Minibinder design against a putative restriction endonuclease domain-containing protein from Gammaproteobacteria

Target sequence: MSVAAEKMHISEADYLEWESRAKDKHEYIAGEIFAMAGASERHNRIAGNLFFHLRLATRGHSCRVFMADMKLRVAMHRSYYYPDVMLVCDDSDQHPIYKTAPCFIAEVLSPSTANIDQREKWLHYRDIPSLRYYLLVDADHLNARLLTRAGKDRWTEQHLDREDIVEIACGDAHLTLGLDDLYEDTGLLI

Starting binder sequence: RRRRDPDQRLIQLSAFLWIALRRLEAALNSPDARSPAGIEAIEEILRQILEILAAIERHRRRHRRR

In silico complex, binder last:
């Protein structure tokens, strides 16, 4: 027996093969795999609202919208994730099971996706050169934050109030979003 | 989750075992399986499998009380 067994790491190729046959989704971070928690109904509805508005805005345009079953590969960090929604406008980004060049990522946050996990994802996502927008939507409260790229390593943050409207411009697609769009039919708008 | 809980480590070890078993199957079905190099590759994969099984047993012993 050797110590090597307790420090084993799974290669990216092995992860992709293993994950292709797994019954549940797993994220991969630099040799380790992590099971994902299931989503609540409210989480699902918010992600669906986001997809709907992005899908409408991309009709007739070159950008493509993906839901939570499409992997995001962050090559710099040897990591694979399943963001709730991605918008990809780079025509060269054509791998059938993962994307590498999103312009927009949204994550719906629940208590089980606590601050530490989300901060680590952000540290990896901000290194994606194509990324212009990172939207964080609270699943349980009327609360969202939009991080917008203002320079190569600079980001601005907007905390969205009920009256706020933000513009998303990716490739040839443009849309506006507000909290009413995100939280429609969730019971949180009253 | 990002922190190690017992289930996450077992998931990692089980994934590695599955991959090693797939590699063993491929090595056994290779046209060179009976060559000296093929036998050496099979022996290395078997050693890896034994190491993984030992790690699983150590993990289960540490967490039997849960």

All structures and effects here were computed rather than measured, by comparing predicted models of the complex.

The first step was A15V, and predicted affinity turned out higher. In the binder's first helix, A15 had touched only the target's W18, whereas valine also reached I10 and I33. The branched side chain probably filled this hydrophobic patch better, and the swap entered the parent sequence.

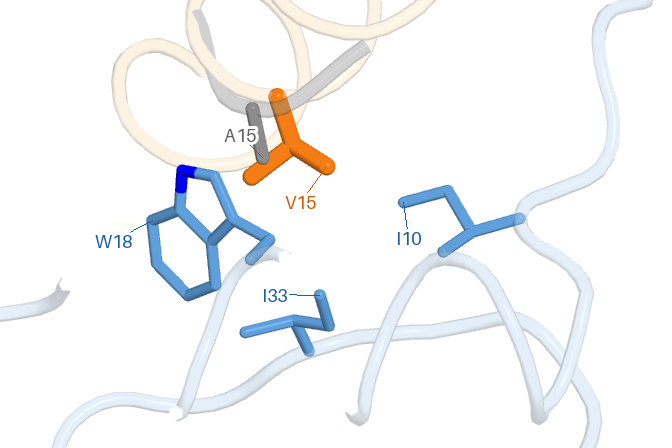
A15V with target I10, W18 and I33, showing the old side chain in gray, the new one in orange and the target in blue. These views use one predicted model apiece and draw its polar contacts as dashes; some don't hold up in repeat predictions, and the text doesn't count them.

F16K, at the next position, was modelled as an affinity-enhancing change. Phenylalanine had rested against the target's A5, M8, H9 and I10. Lysine still lay along M8 and I10 and added hydrogen bonds to the backbone of A5 and M8. Its carbon chain and terminal amine seemed well suited to a site with both greasy side chains and available carbonyls. The swap was kept.

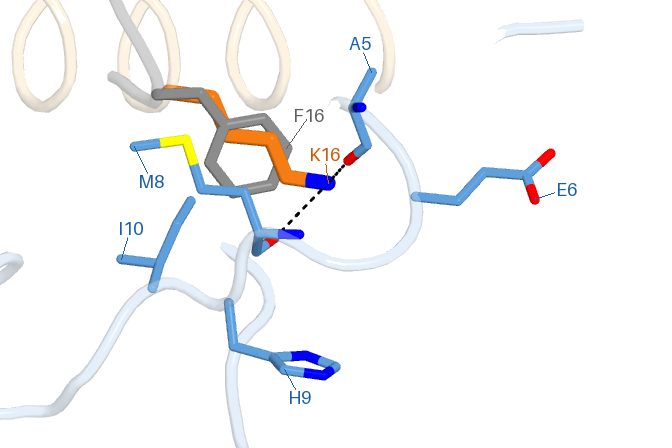
F16K with target A5, E6, M8, H9 and I10.

The Q48L variant was predicted to be a better binder than the parent sequence. Q48, in the second helix, had only grazed the target's A4, while leucine settled against A4 and M8. A nonpolar side chain likely matched these neighbors better, and it too was carried forward.

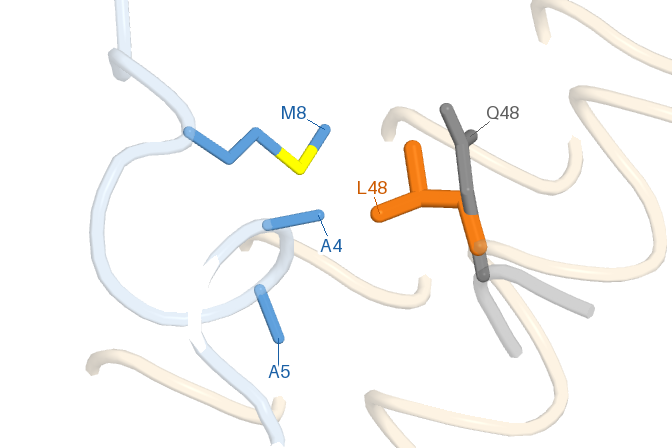
Q48L with target A4, A5 and M8.

The Q8E form was expected to grip the target less tightly. Both side chains, in the first helix, lay against the target's F34, but binder Q12 lost its contact with target I10 and its hydrogen bond to the G31 backbone. The cost may have come from such nearby adjustments, and Q8 stayed.

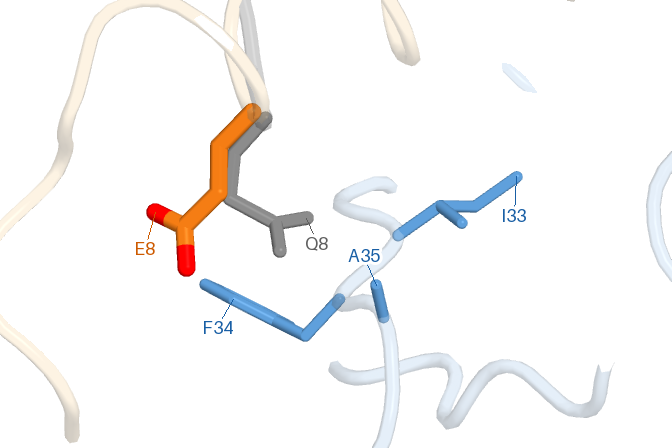
Q8E with target I33, F34 and A35.

Predicted affinity following R4L+Q12N+R22K was lower. In the binder's N-terminal loop, L4 traded a salt bridge with target E32 for contact with F34. N12 kept the backbone hydrogen bond to target I33 but no longer reached G31 or I10, and K22 paired with target D14 as well as E17. No single swap could be blamed, and the set was dropped.

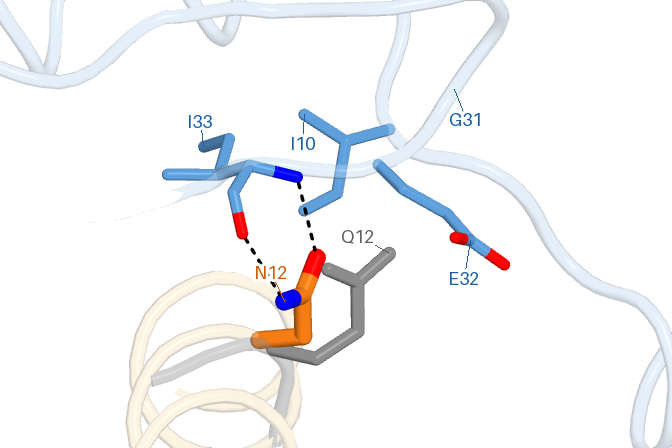
Q12N with target I10, G31, E32 and I33.

The reversion V15A was computed to reduce affinity. Alanine lost the target's I10 and I33 and retained only W18. This mirrored the first step and supported the idea that the patch needed more than a methyl group, so valine remained.

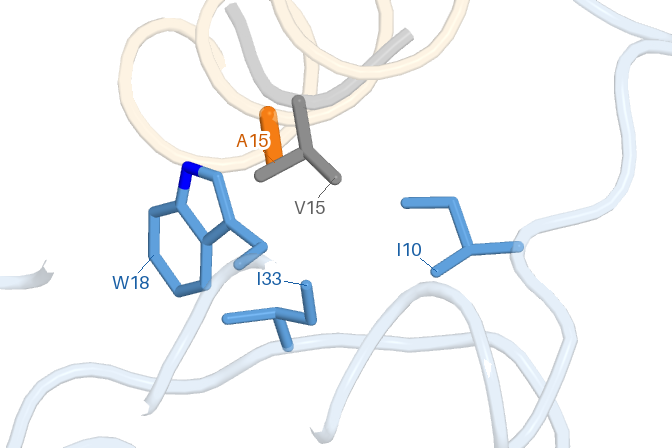
V15A with target I10, W18 and I33.

R4K+Q12H+A55Q gave a worse predicted binder than the parent sequence. K4 lost the salt bridge to target E32. H12 touched target I10, E32 and I33 and held the backbone hydrogen bond to I33, but not to G31. Q55, in the second helix, gained a hydrogen bond to the target's S2 backbone. The losses apparently outweighed the gains, and none of the swaps was kept.

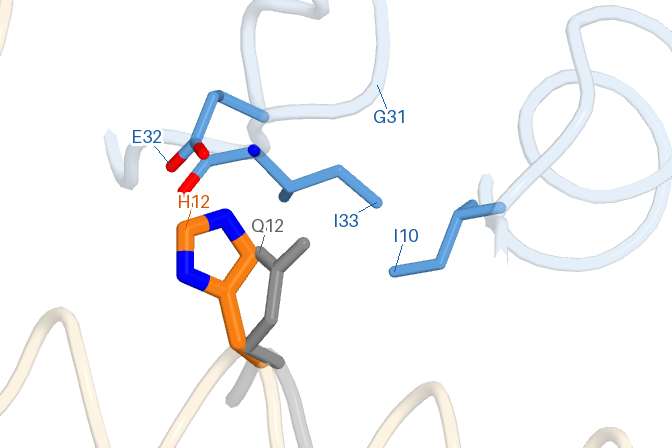
Q12H with target I10, G31, E32 and I33.

The R9K+K16N+A55S form gripped the target far less tightly in the model. K9 gave up arginine's salt bridge with target E6, although S55 formed a hydrogen bond to that residue. N16 still bonded to the target's A5 backbone but lost the bonds to E6 and M8 and the contact with I10. Asparagine may have been too short to replace lysine, though its effect was not isolated. The set was discarded.

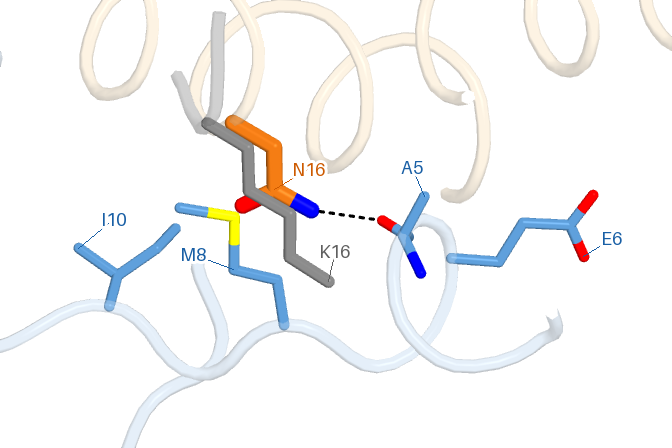
K16N with target A5, E6, M8 and I10.

After R4L+Q8E+Q12N, predicted affinity turned out higher. L4 lay against the target's E32 and F34, E8 added a hydrogen bond to the A35 backbone, and N12 bonded to the I33 backbone. Binder R2 also gained a salt bridge with target E27 and a hydrogen bond to the A35 backbone. Each swap had appeared in an earlier, unfavorable step, so the benefit seemed to depend on the combination, perhaps through a closer fit along the target's E32–A35 strand. All three joined the parent sequence.

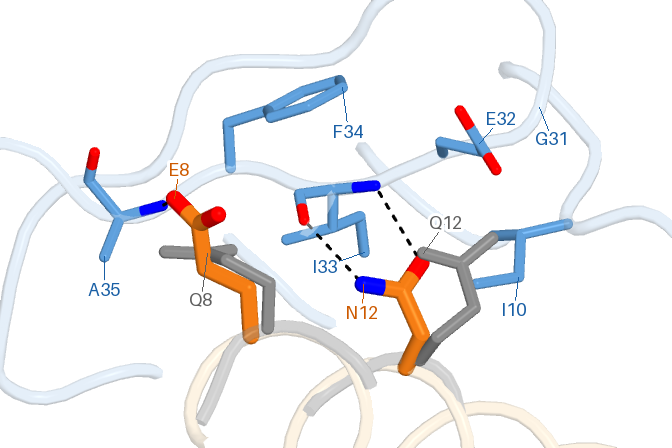
Q12N and Q8E with target I10, G31, E32, I33, F34 and A35.

I45L was an affinity-neutral change in the prediction. Neither side chain at this second-helix position made lasting contact with the target, which probably explained the indifference. I45 was retained.

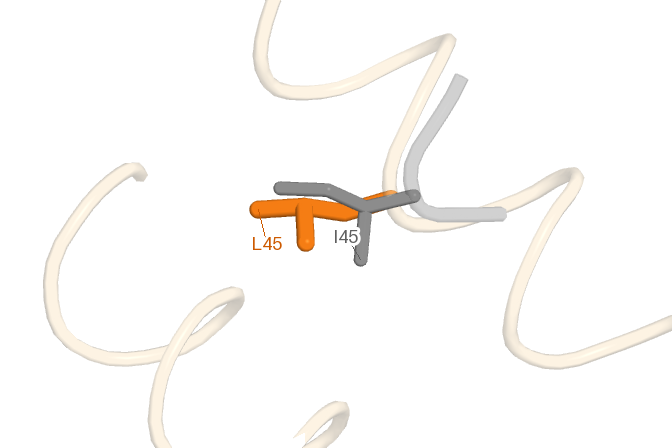
I45L, with no target residue near enough to draw.

The I19V variant was modelled as about as good a binder as the parent sequence. The smaller side chain, in the first helix, kept the target's M8 and D14 but lost I10, and binder R2 let go of target E27 and A35. These contacts seemed dispensable here, but with no gain the swap was not adopted.

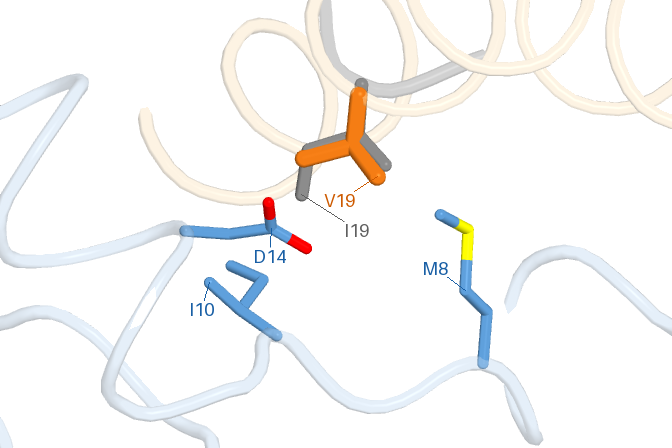
I19V with target M8, I10 and D14.

The R22K form was predicted to grip about as tightly. R22 had only brushed the target's E17, whereas lysine formed salt bridges with D14 and E17. Surface ion pairs often gain little over contact with water, which may be why these brought no benefit. R22 stayed.

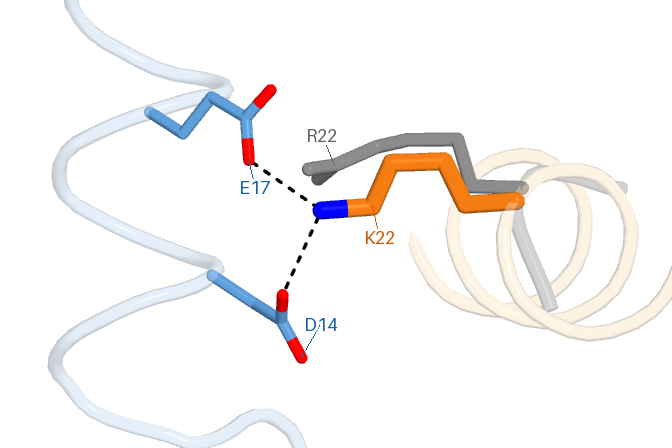
R22K with target D14 and E17.

Computed affinity following I45L+E51A+E57A was essentially unchanged. Positions 45 and 57 had no stable contact with the target before or after. E51, in the second helix, had touched target S2 and hydrogen-bonded to the A5 backbone, while alanine only skimmed them. The lost bond showed no net cost in this set, which was not carried forward.

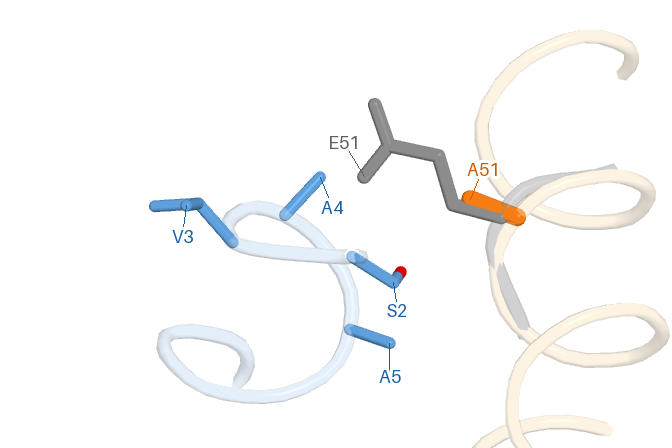
E51A with target S2, V3, A4 and A5.

N12V was predicted to reduce affinity sharply. Valine could not make asparagine's hydrogen bond to the target's I33 backbone and only grazed I10 and I33. Binder R2 also lost target E27, F34 and A35. Glutamine, histidine and asparagine had all bonded to the I33 backbone, suggesting that this strand needed a polar partner. N12 was kept.

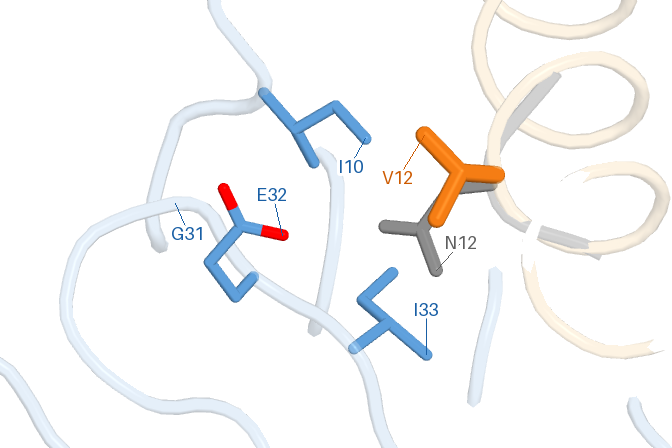
N12V with target I10, G31, E32 and I33.

The A41E variant was expected to bind about as well as the parent sequence. Neither residue at this second-helix site engaged the target, so the new charge presumably had little to act on. The swap was left out.

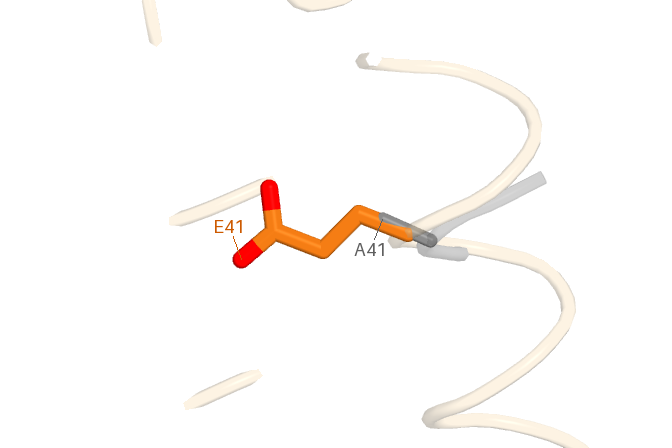
A41E, with no target residue near enough to draw.

With E51A alone, the binder's predicted grip was looser. Position 51 lost its hold on the target's S2 and A5, binder K16 lost its own bond to the A5 backbone, and binder R2 released target E27 and A35. Glutamate may have helped steady the target's N-terminus, but the contacts did not explain why its loss was tolerated alongside I45L+E57A. E51 remained.

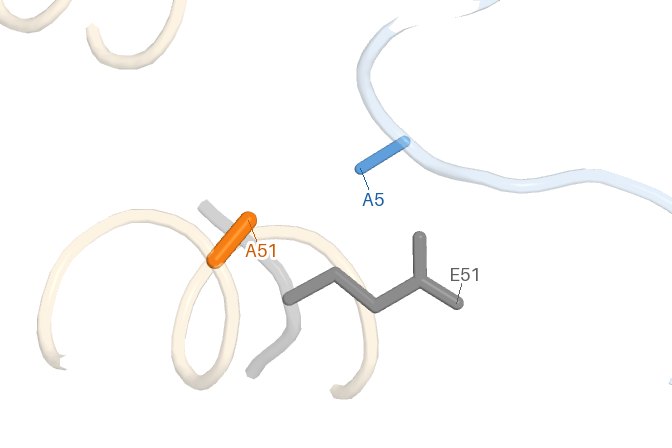
E51A with target A5, the old binder overlaid on the new pose.

Predicted affinity following I52L stayed about level. Both isomers, in the second helix, rested against the target's A5, so either shape appeared adequate. I52 was retained.

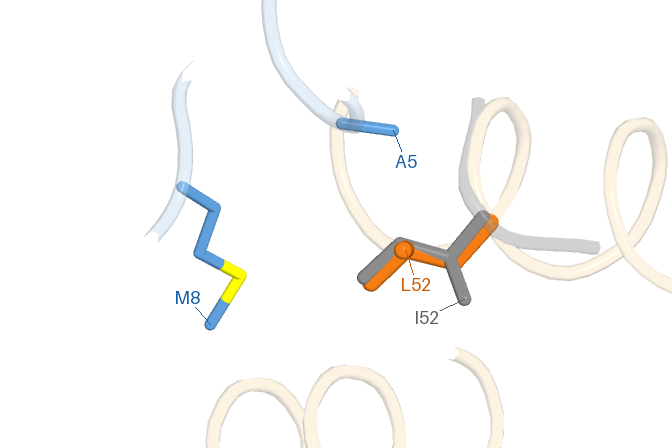
I52L with target A5 and M8.

R2N+E8Q+I52M was modelled as a strongly affinity-reducing change, and the binder shifted on the target. R2 had formed salt bridges with target E27 and D117 and contacted F34, A35 and E120, while N2 held none of these. Q8 lost the hydrogen bond to the target's A35 backbone, M52 left target A5, and binder L4 came away from target E32 and F34. Losing arginine's charge and reach was a plausible cause, but the swaps were not tested separately. The set was rejected.

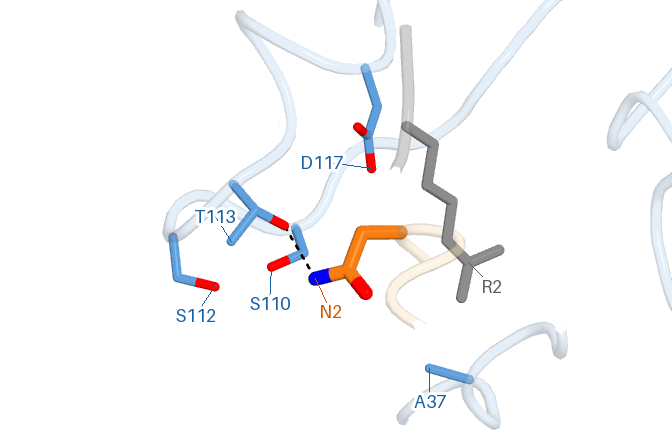
R2N with target A37, S110, S112, T113 and D117, the old binder overlaid on the new pose.

The best design overall carried R4L+Q8E+Q12N+A15V+F16K+Q48L. It was predicted to bind far better than the starting binder, with a confidently modelled interface.

Final binder sequence: RRRLDPDERLINLSVKLWIALRRLEAALNSPDARSPAGIEAIEEILRLILEILAAIERHRRRHRRR

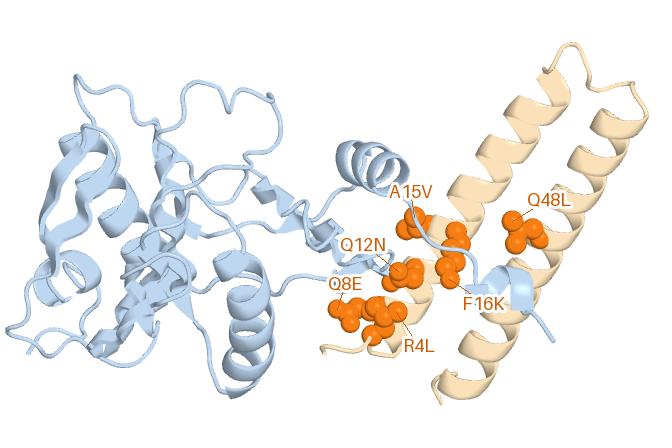
The whole final complex, with the target in pale blue, the binder in pale orange and side chains that differ from the start as orange spheres.

The predictions favored a binder that combined hydrophobic contact with hydrogen bonds to the target's backbone. On the nonpolar side, they preferred valine over alanine at position 15, against target I10, W18 and I33, and leucine at 48, against target A4 and M8. On the polar side, they favored lysine at 16 and, less consistently, glutamate at 51 for the target's N-terminal backbone. The target's E32–A35 strand was best served by binder L4, E8 and N12 together, with R2 reaching the acidic target residues E27 and D117.

The models argued against valine at 12, against introducing Q8E or E51A alone, and against the sets that shortened K16 or replaced R2. Binder positions 19 and 52 tolerated a similar aliphatic residue, while extra salt bridges at 22 and swaps away from the interface at 41 and 45 offered no predicted gain.